User: How does a small helical protein grip a surface where greasy side chains lie among charged ones? The target is a DUF1409 domain-containing protein from Panicum miliaceum, and the binder has 88 residues.

Target: MSSFTSDDVRAKLESMRTLLQDDIGRLVEDASPIRRLFNEIKGRIPEEVSENLAYAAYIEHMQIPVSRALRHMADRAQMAKTLEEVDSYKHRAQEVHHRINFLENCRPDIVGAIDRLKRRRAELVKEME

Starting binder: MIEEIFKLNKEFGIKGIKLALKVLEAKEKGSPDYEKYVEKLKKSKKTNKDGPFAFLLSDDDLSDEEIIKRLEKAIKFFQKIIELLLKN

Model: It has to cover the nonpolar patches while leaving charged groups with a partner or access to water. All structures and binding effects discussed here are computed, and none has been checked by experiment.

User: What does Phe77Ile/Phe78Tyr/Leu86Ser do to the starting binder?

Model: It is predicted to bind worse. In the binder's fifth helix, Phe78 reaches a broad target patch including Met16, Leu20, Leu53 and Ile59, but tyrosine keeps only Tyr55 and Ala56, perhaps because its hydroxyl is costly to bury. Ile77 has no stable contact, and Ser86 retains only a backbone hydrogen bond to target Arg10.

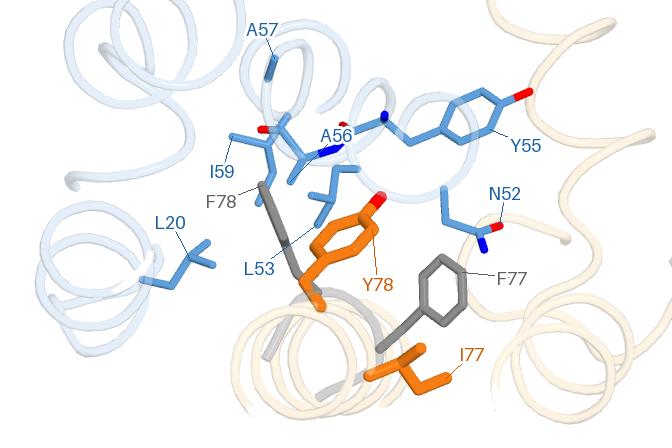
Phe78Tyr and Phe77Ile near target Leu53, Tyr55, Ala56 and Ile59, with old side chains gray, new ones orange and target residues blue. Only one of the repeated predictions is pictured each time, with dashes for its possible hydrogen bonds; the text counts only contacts that most of the models share.

User: What about Lys18Glu/Asp64Glu/Gln79Lys?

Model: Predicted affinity decreases. Reversing the charge at position 18, in the binder's second helix, removes a salt bridge to target Glu51. That may outweigh the additions: Glu64 keeps the bridge to target Arg76 and hydrogen-bonds to His72, while Lys79 reaches target Gln21.

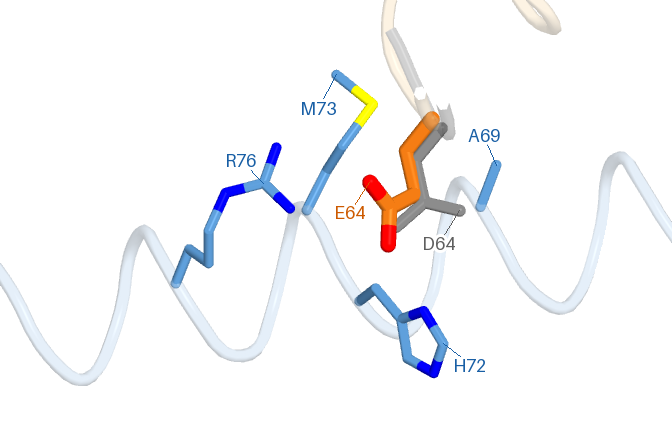
Asp64Glu with target Ala69, His72, Met73 and Arg76.

User: And Ile2Lys/Glu3Lys/Lys18Tyr/Leu84Lys?

Model: This is computed to be unfavorable. Tyr18 lies against target Tyr55 and Tyr58, but the Glu51 salt bridge is again missing, a plausible cost. Lys2 still touches target Glu48, and positions 3 and 84 have no lasting target contact before or after.

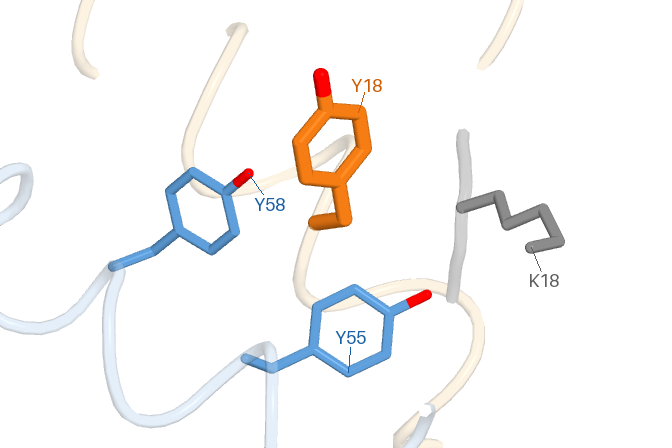
Lys18Tyr near target Tyr55 and Tyr58, with the old binder overlaid on the new pose.

User: How does Glu25Tyr/Glu28Phe/Phe53Leu/Ile75Tyr fare?

Model: It gives a predicted loss. Tyr25 and Phe28 touch target His61, and Tyr75 adds target Ile24 and Ile59. However, Phe28 cannot replace glutamate's salt bridge to target Arg35, and Leu53 gives up the phenylalanine's contacts along the target helix from Tyr55 to Met62. The new rings apparently fail to compensate.

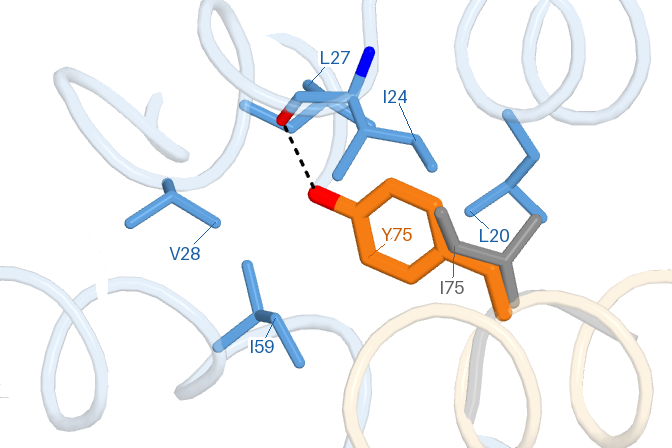
Ile75Tyr among target Leu20, Ile24, Leu27 and Ile59.

User: What happens with Ile2Leu/Ile75Leu/Phe77Leu?

Model: Predicted affinity falls. Leu2 lets go of target Glu48, Leu77 leaves target Asn52, Tyr55 and Ala56, and Leu75 trades target Leu20 for Ile24 and Ile59. The binder shifts, and its Asn9 loses a hydrogen bond to target Asn52. All three swaps are nonpolar, so shape probably matters here.

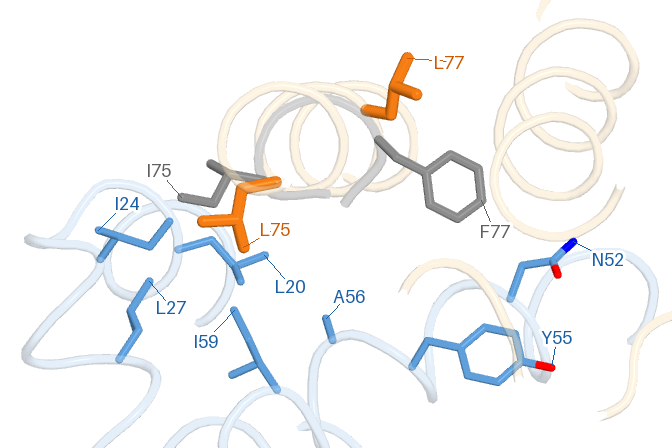
Ile75Leu and Phe77Leu with target Leu20, Ile24, Leu27, Asn52 and Tyr55.

User: And Glu28Tyr/Ala74Pro/Leu85Ala/Leu86Asp?

Model: The predicted loss is large. No reliable binding arrangement emerges, so contacts cannot explain it. Chemically, proline could disrupt the fifth helix, alanine offers less to target Leu13 and Val49, aspartate puts a negative charge near target Glu14, and tyrosine removes the charge facing target Arg35.

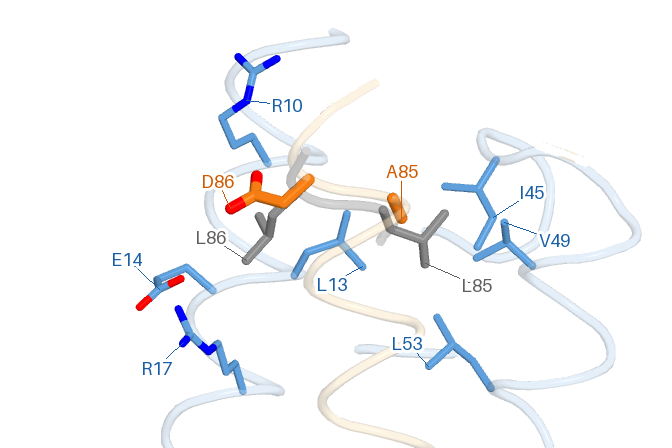
Leu86Asp and Leu85Ala near target Arg10, Leu13, Glu14, Arg17 and Val49.

User: What does Ile2Lys/Ile17Met/Leu71Met do?

Model: It is predicted to bind better and becomes the parent sequence. Met71, in the fifth helix, keeps target Ile24, Ile59 and Val66 but drops Met62. Met17 retains target Asn52 and Tyr55, while Lys2 only grazes target Glu48. Elsewhere, binder Glu28 gains a hydrogen bond to target His61, and binder Ile75 reaches target Ile24. Flexible methionines may let neighbors settle, but no single mutation can be credited.

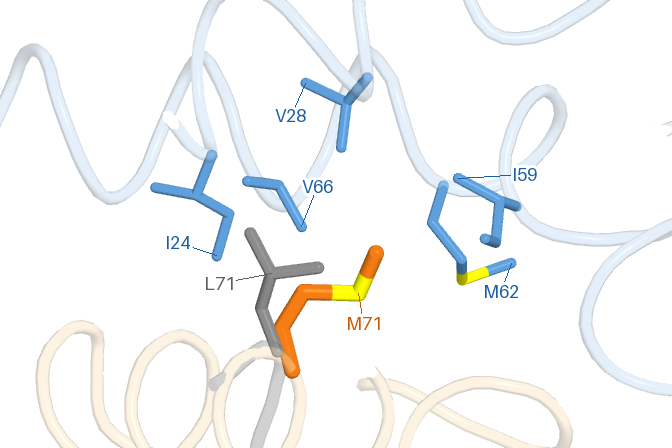
Leu71Met among target Ile24, Val28, Ile59, Met62 and Val66.

User: From that parent, what about Lys18Arg/Glu25Val/Phe78Asn?

Model: The combination is computed to be unfavorable. Arg18 preserves the salt bridge to target Glu51, and Val25 rests on target Tyr58. Asn78 keeps only target Ala56, losing Leu20, Leu53, Tyr55 and Ile59. A small polar amide seems a poor replacement for a ring on this greasy patch.

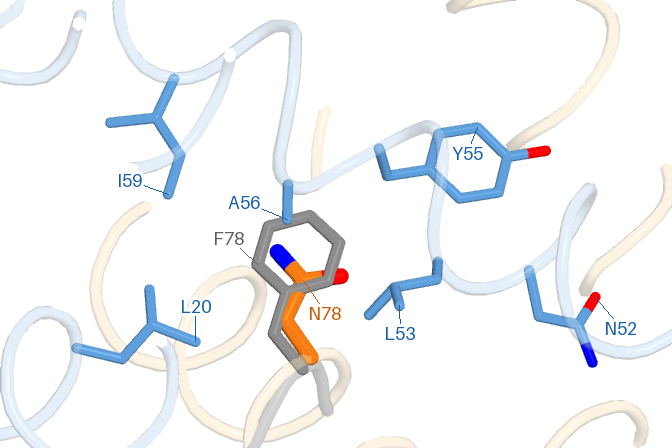
Phe78Asn with target Leu20, Leu53, Tyr55, Ala56 and Ile59.

User: How about Lys18Glu/Asp59Glu/Leu86Arg?

Model: Predicted affinity decreases sharply. Glu59, in a binder loop, and Arg86 form new salt bridges to target Arg68 and Glu14, respectively. Yet Arg86 also sits near the like charge of target Arg17 and loses leucine's packing, while Glu18 abandons target Glu51. New ion pairs apparently cannot repay those costs.

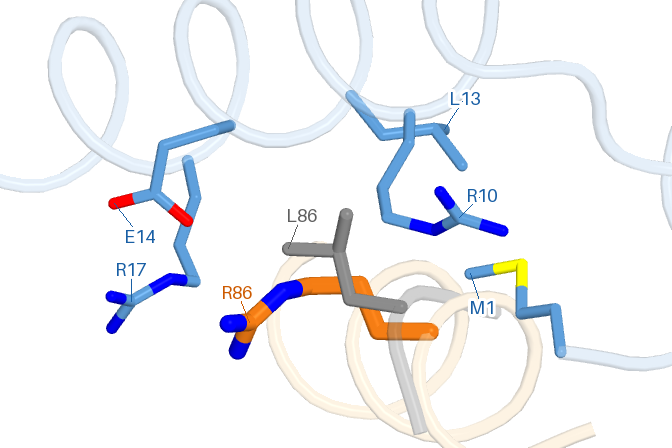
Leu86Arg near target Arg10, Leu13, Glu14 and Arg17.

User: What of Glu65Tyr/Phe77Ser/Ile81Ser/Leu85Trp?

Model: This mutant is predicted to bind worse. Tyr65 loses the salt bridge to target Arg76, Ser77 leaves target Asn52, and Ser81 exchanges packing against target Asn52 and Leu53 for a hydrogen bond to Asn52. Trp85 touches target Pro46 instead of Ile45. The binder moves, possibly because its fifth helix no longer fits as before.

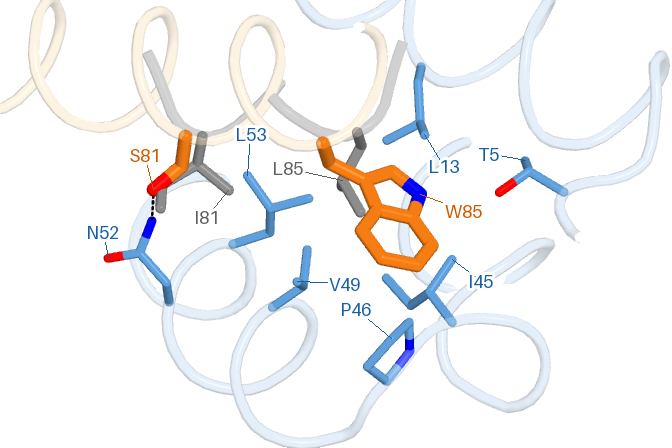
Leu85Trp and Ile81Ser with target Leu13, Ile45, Pro46, Val49, Asn52 and Leu53.

User: And Leu24Val/Asp59Asn/Gln79Lys?

Model: The result is a predicted loss. The shorter Val24 keeps target Tyr58 but trades Tyr55 for His61, and nearby binder Leu21 loses target Glu51 and Ala54, suggesting a looser second helix. Lys79 swaps a hydrogen bond to the target's Leu20 backbone for side-chain packing. Asn59 only brushes the target.

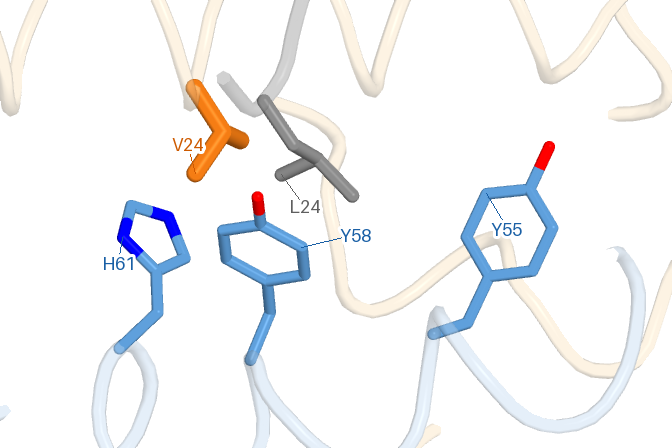
Leu24Val beside target Tyr55, Tyr58 and His61.

User: What does Met17Leu/Glu28Lys/Phe55Gly do?

Model: Predicted affinity goes down. Lys28 loses the salt bridge to target Arg35 and the hydrogen bond to His61, while Leu17 trades target Asn52 for Tyr58. Gly55 has no side chain to meet target Met62 and may also destabilize the binder's fourth helix.

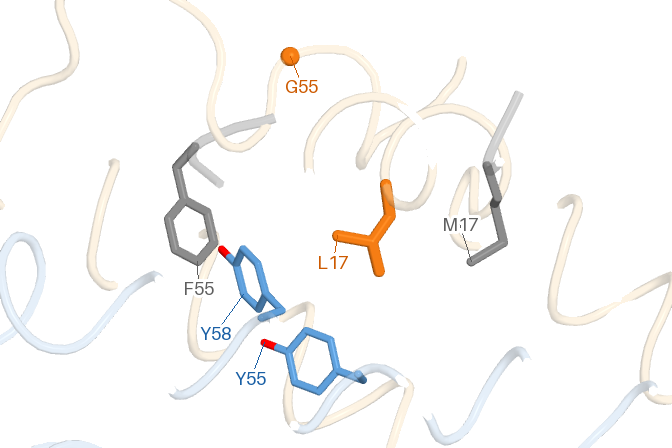
Met17Leu and Phe55Gly with target Tyr55 and Tyr58, the old binder overlaid on the new pose.

User: How does Met17Ile/Val23Ile/Phe55Val/Leu56Phe fare?

Model: Predicted affinity increases, making this the parent sequence. In the fourth helix, Phe56 keeps leucine's contacts with target Tyr55 and Met62 and adds Tyr58 and Ile59, while the smaller Val55 still reaches Met62. Position 17 returns to isoleucine with the same partners, and Ile23 has no stable target contact. The broader coverage by Phe56 is a likely explanation, though that mutation is not isolated.

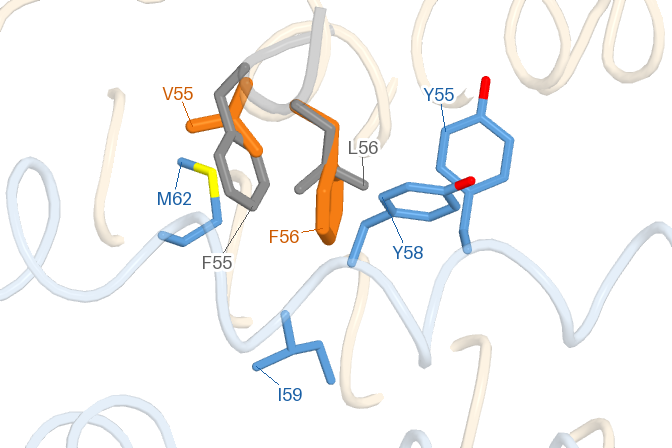
Leu56Phe and Phe55Val with target Tyr55, Tyr58, Ile59 and Met62.

User: On that background, what about Leu21Met/Phe56Tyr/Gln79Met?

Model: It is computed to be unfavorable. Tyr56 hydrogen-bonds to the target's Tyr55 backbone but loses Ile59. Met21 trades target Glu51 for Tyr58, and Met79 replaces the hydrogen bond to the target's Leu20 backbone with packing against Leu20 and Gln21. With gains and losses so mixed, the contacts give no clear reason.

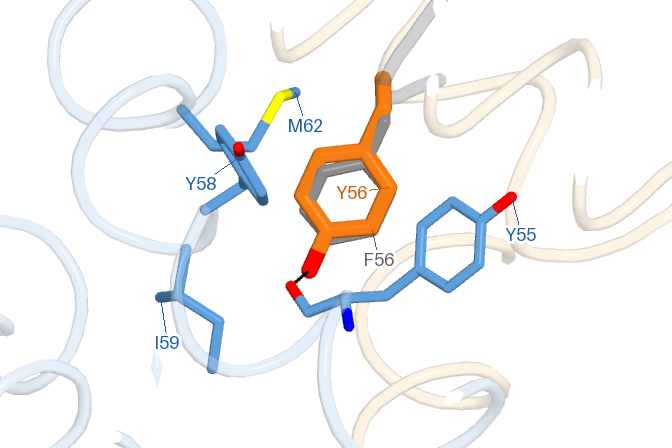
Phe56Tyr with target Tyr55, Tyr58, Ile59 and Met62.

User: And Leu24Lys/Glu28Lys/Glu72Lys/Leu85Ala?

Model: It is predicted to bind much worse. Lys24 leaves target Tyr55 and Tyr58, Lys28 leaves target Arg35 and His61, and Ala85 keeps target Val49 but not Leu13 or Ile45. Position 72 stays marginal. Weakening separate anchors together probably explains the size of the drop.

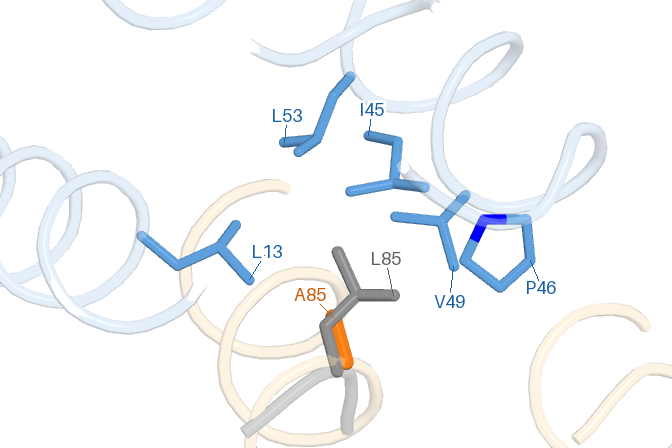
Leu85Ala near target Leu13, Ile45 and Val49.

User: What happens with Glu25Lys/Leu57Lys/Glu72Asp/Ile75Glu?

Model: There is a large predicted loss. Positions 25, 57 and 72 have little target contact either way. Ile75 lies against target Leu20, Ile24 and Leu27, whereas glutamate keeps only Leu27, and a charge is probably costly in such nonpolar surroundings. Binder Phe56 also loses target Tyr58 and Ile59.

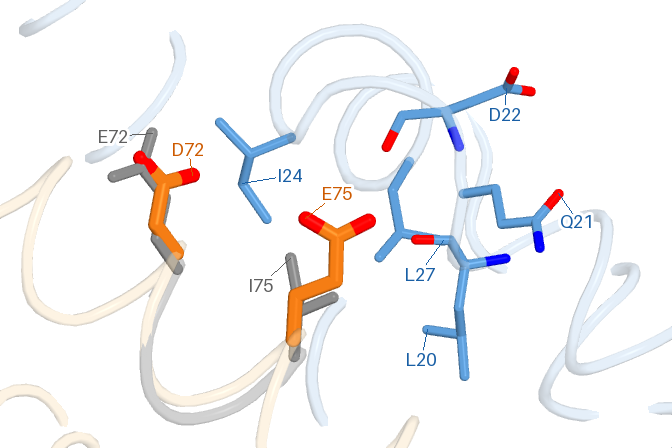
Ile75Glu and Glu72Asp near target Leu20, Ile24 and Leu27.

User: Which design comes out best overall?

Model: The one carrying Ile2Lys/Val23Ile/Phe55Val/Leu56Phe/Leu71Met relative to the start. It is predicted to bind far better than the starting binder, with a confidently modeled interface.

Final binder: MKEEIFKLNKEFGIKGIKLALKILEAKEKGSPDYEKYVEKLKKSKKTNKDGPFAVFLSDDDLSDEEIIKRMEKAIKFFQKIIELLLKN

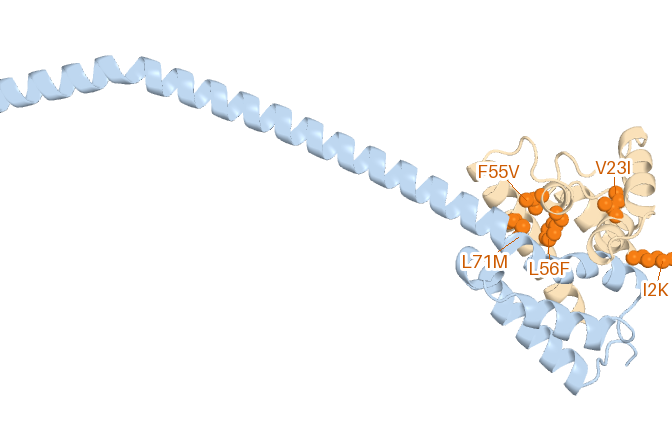
The final complex, with the target pale blue, the binder pale orange and side chains that differ from the start as orange spheres.

User: So what does this target want from a binder?

Model: The predictions favor a long, well-fitted nonpolar face, although the mutations come in groups and individual roles remain inferred. Along the fifth helix, that means binder Met71 and Ile75 against target Ile24, Phe78 on target Leu53 and Ile59, Phe77 and Ile81 beside target Asn52, and leucines at 85 and 86 near target Leu13. Around target Tyr55, they favor aliphatic side chains at binder positions 17, 21 and 24, plus phenylalanine at 56.

They also favor matched charges around that face: binder Lys18 with target Glu51, Glu28 with target Arg35, and acids at 64 and 65 with target Arg76. They argue against reversing the charges at 18 and 28, shrinking the buried anchors, putting polar or charged groups at 75, 78 or 86, and trading established packing for a new hydrogen bond or salt bridge.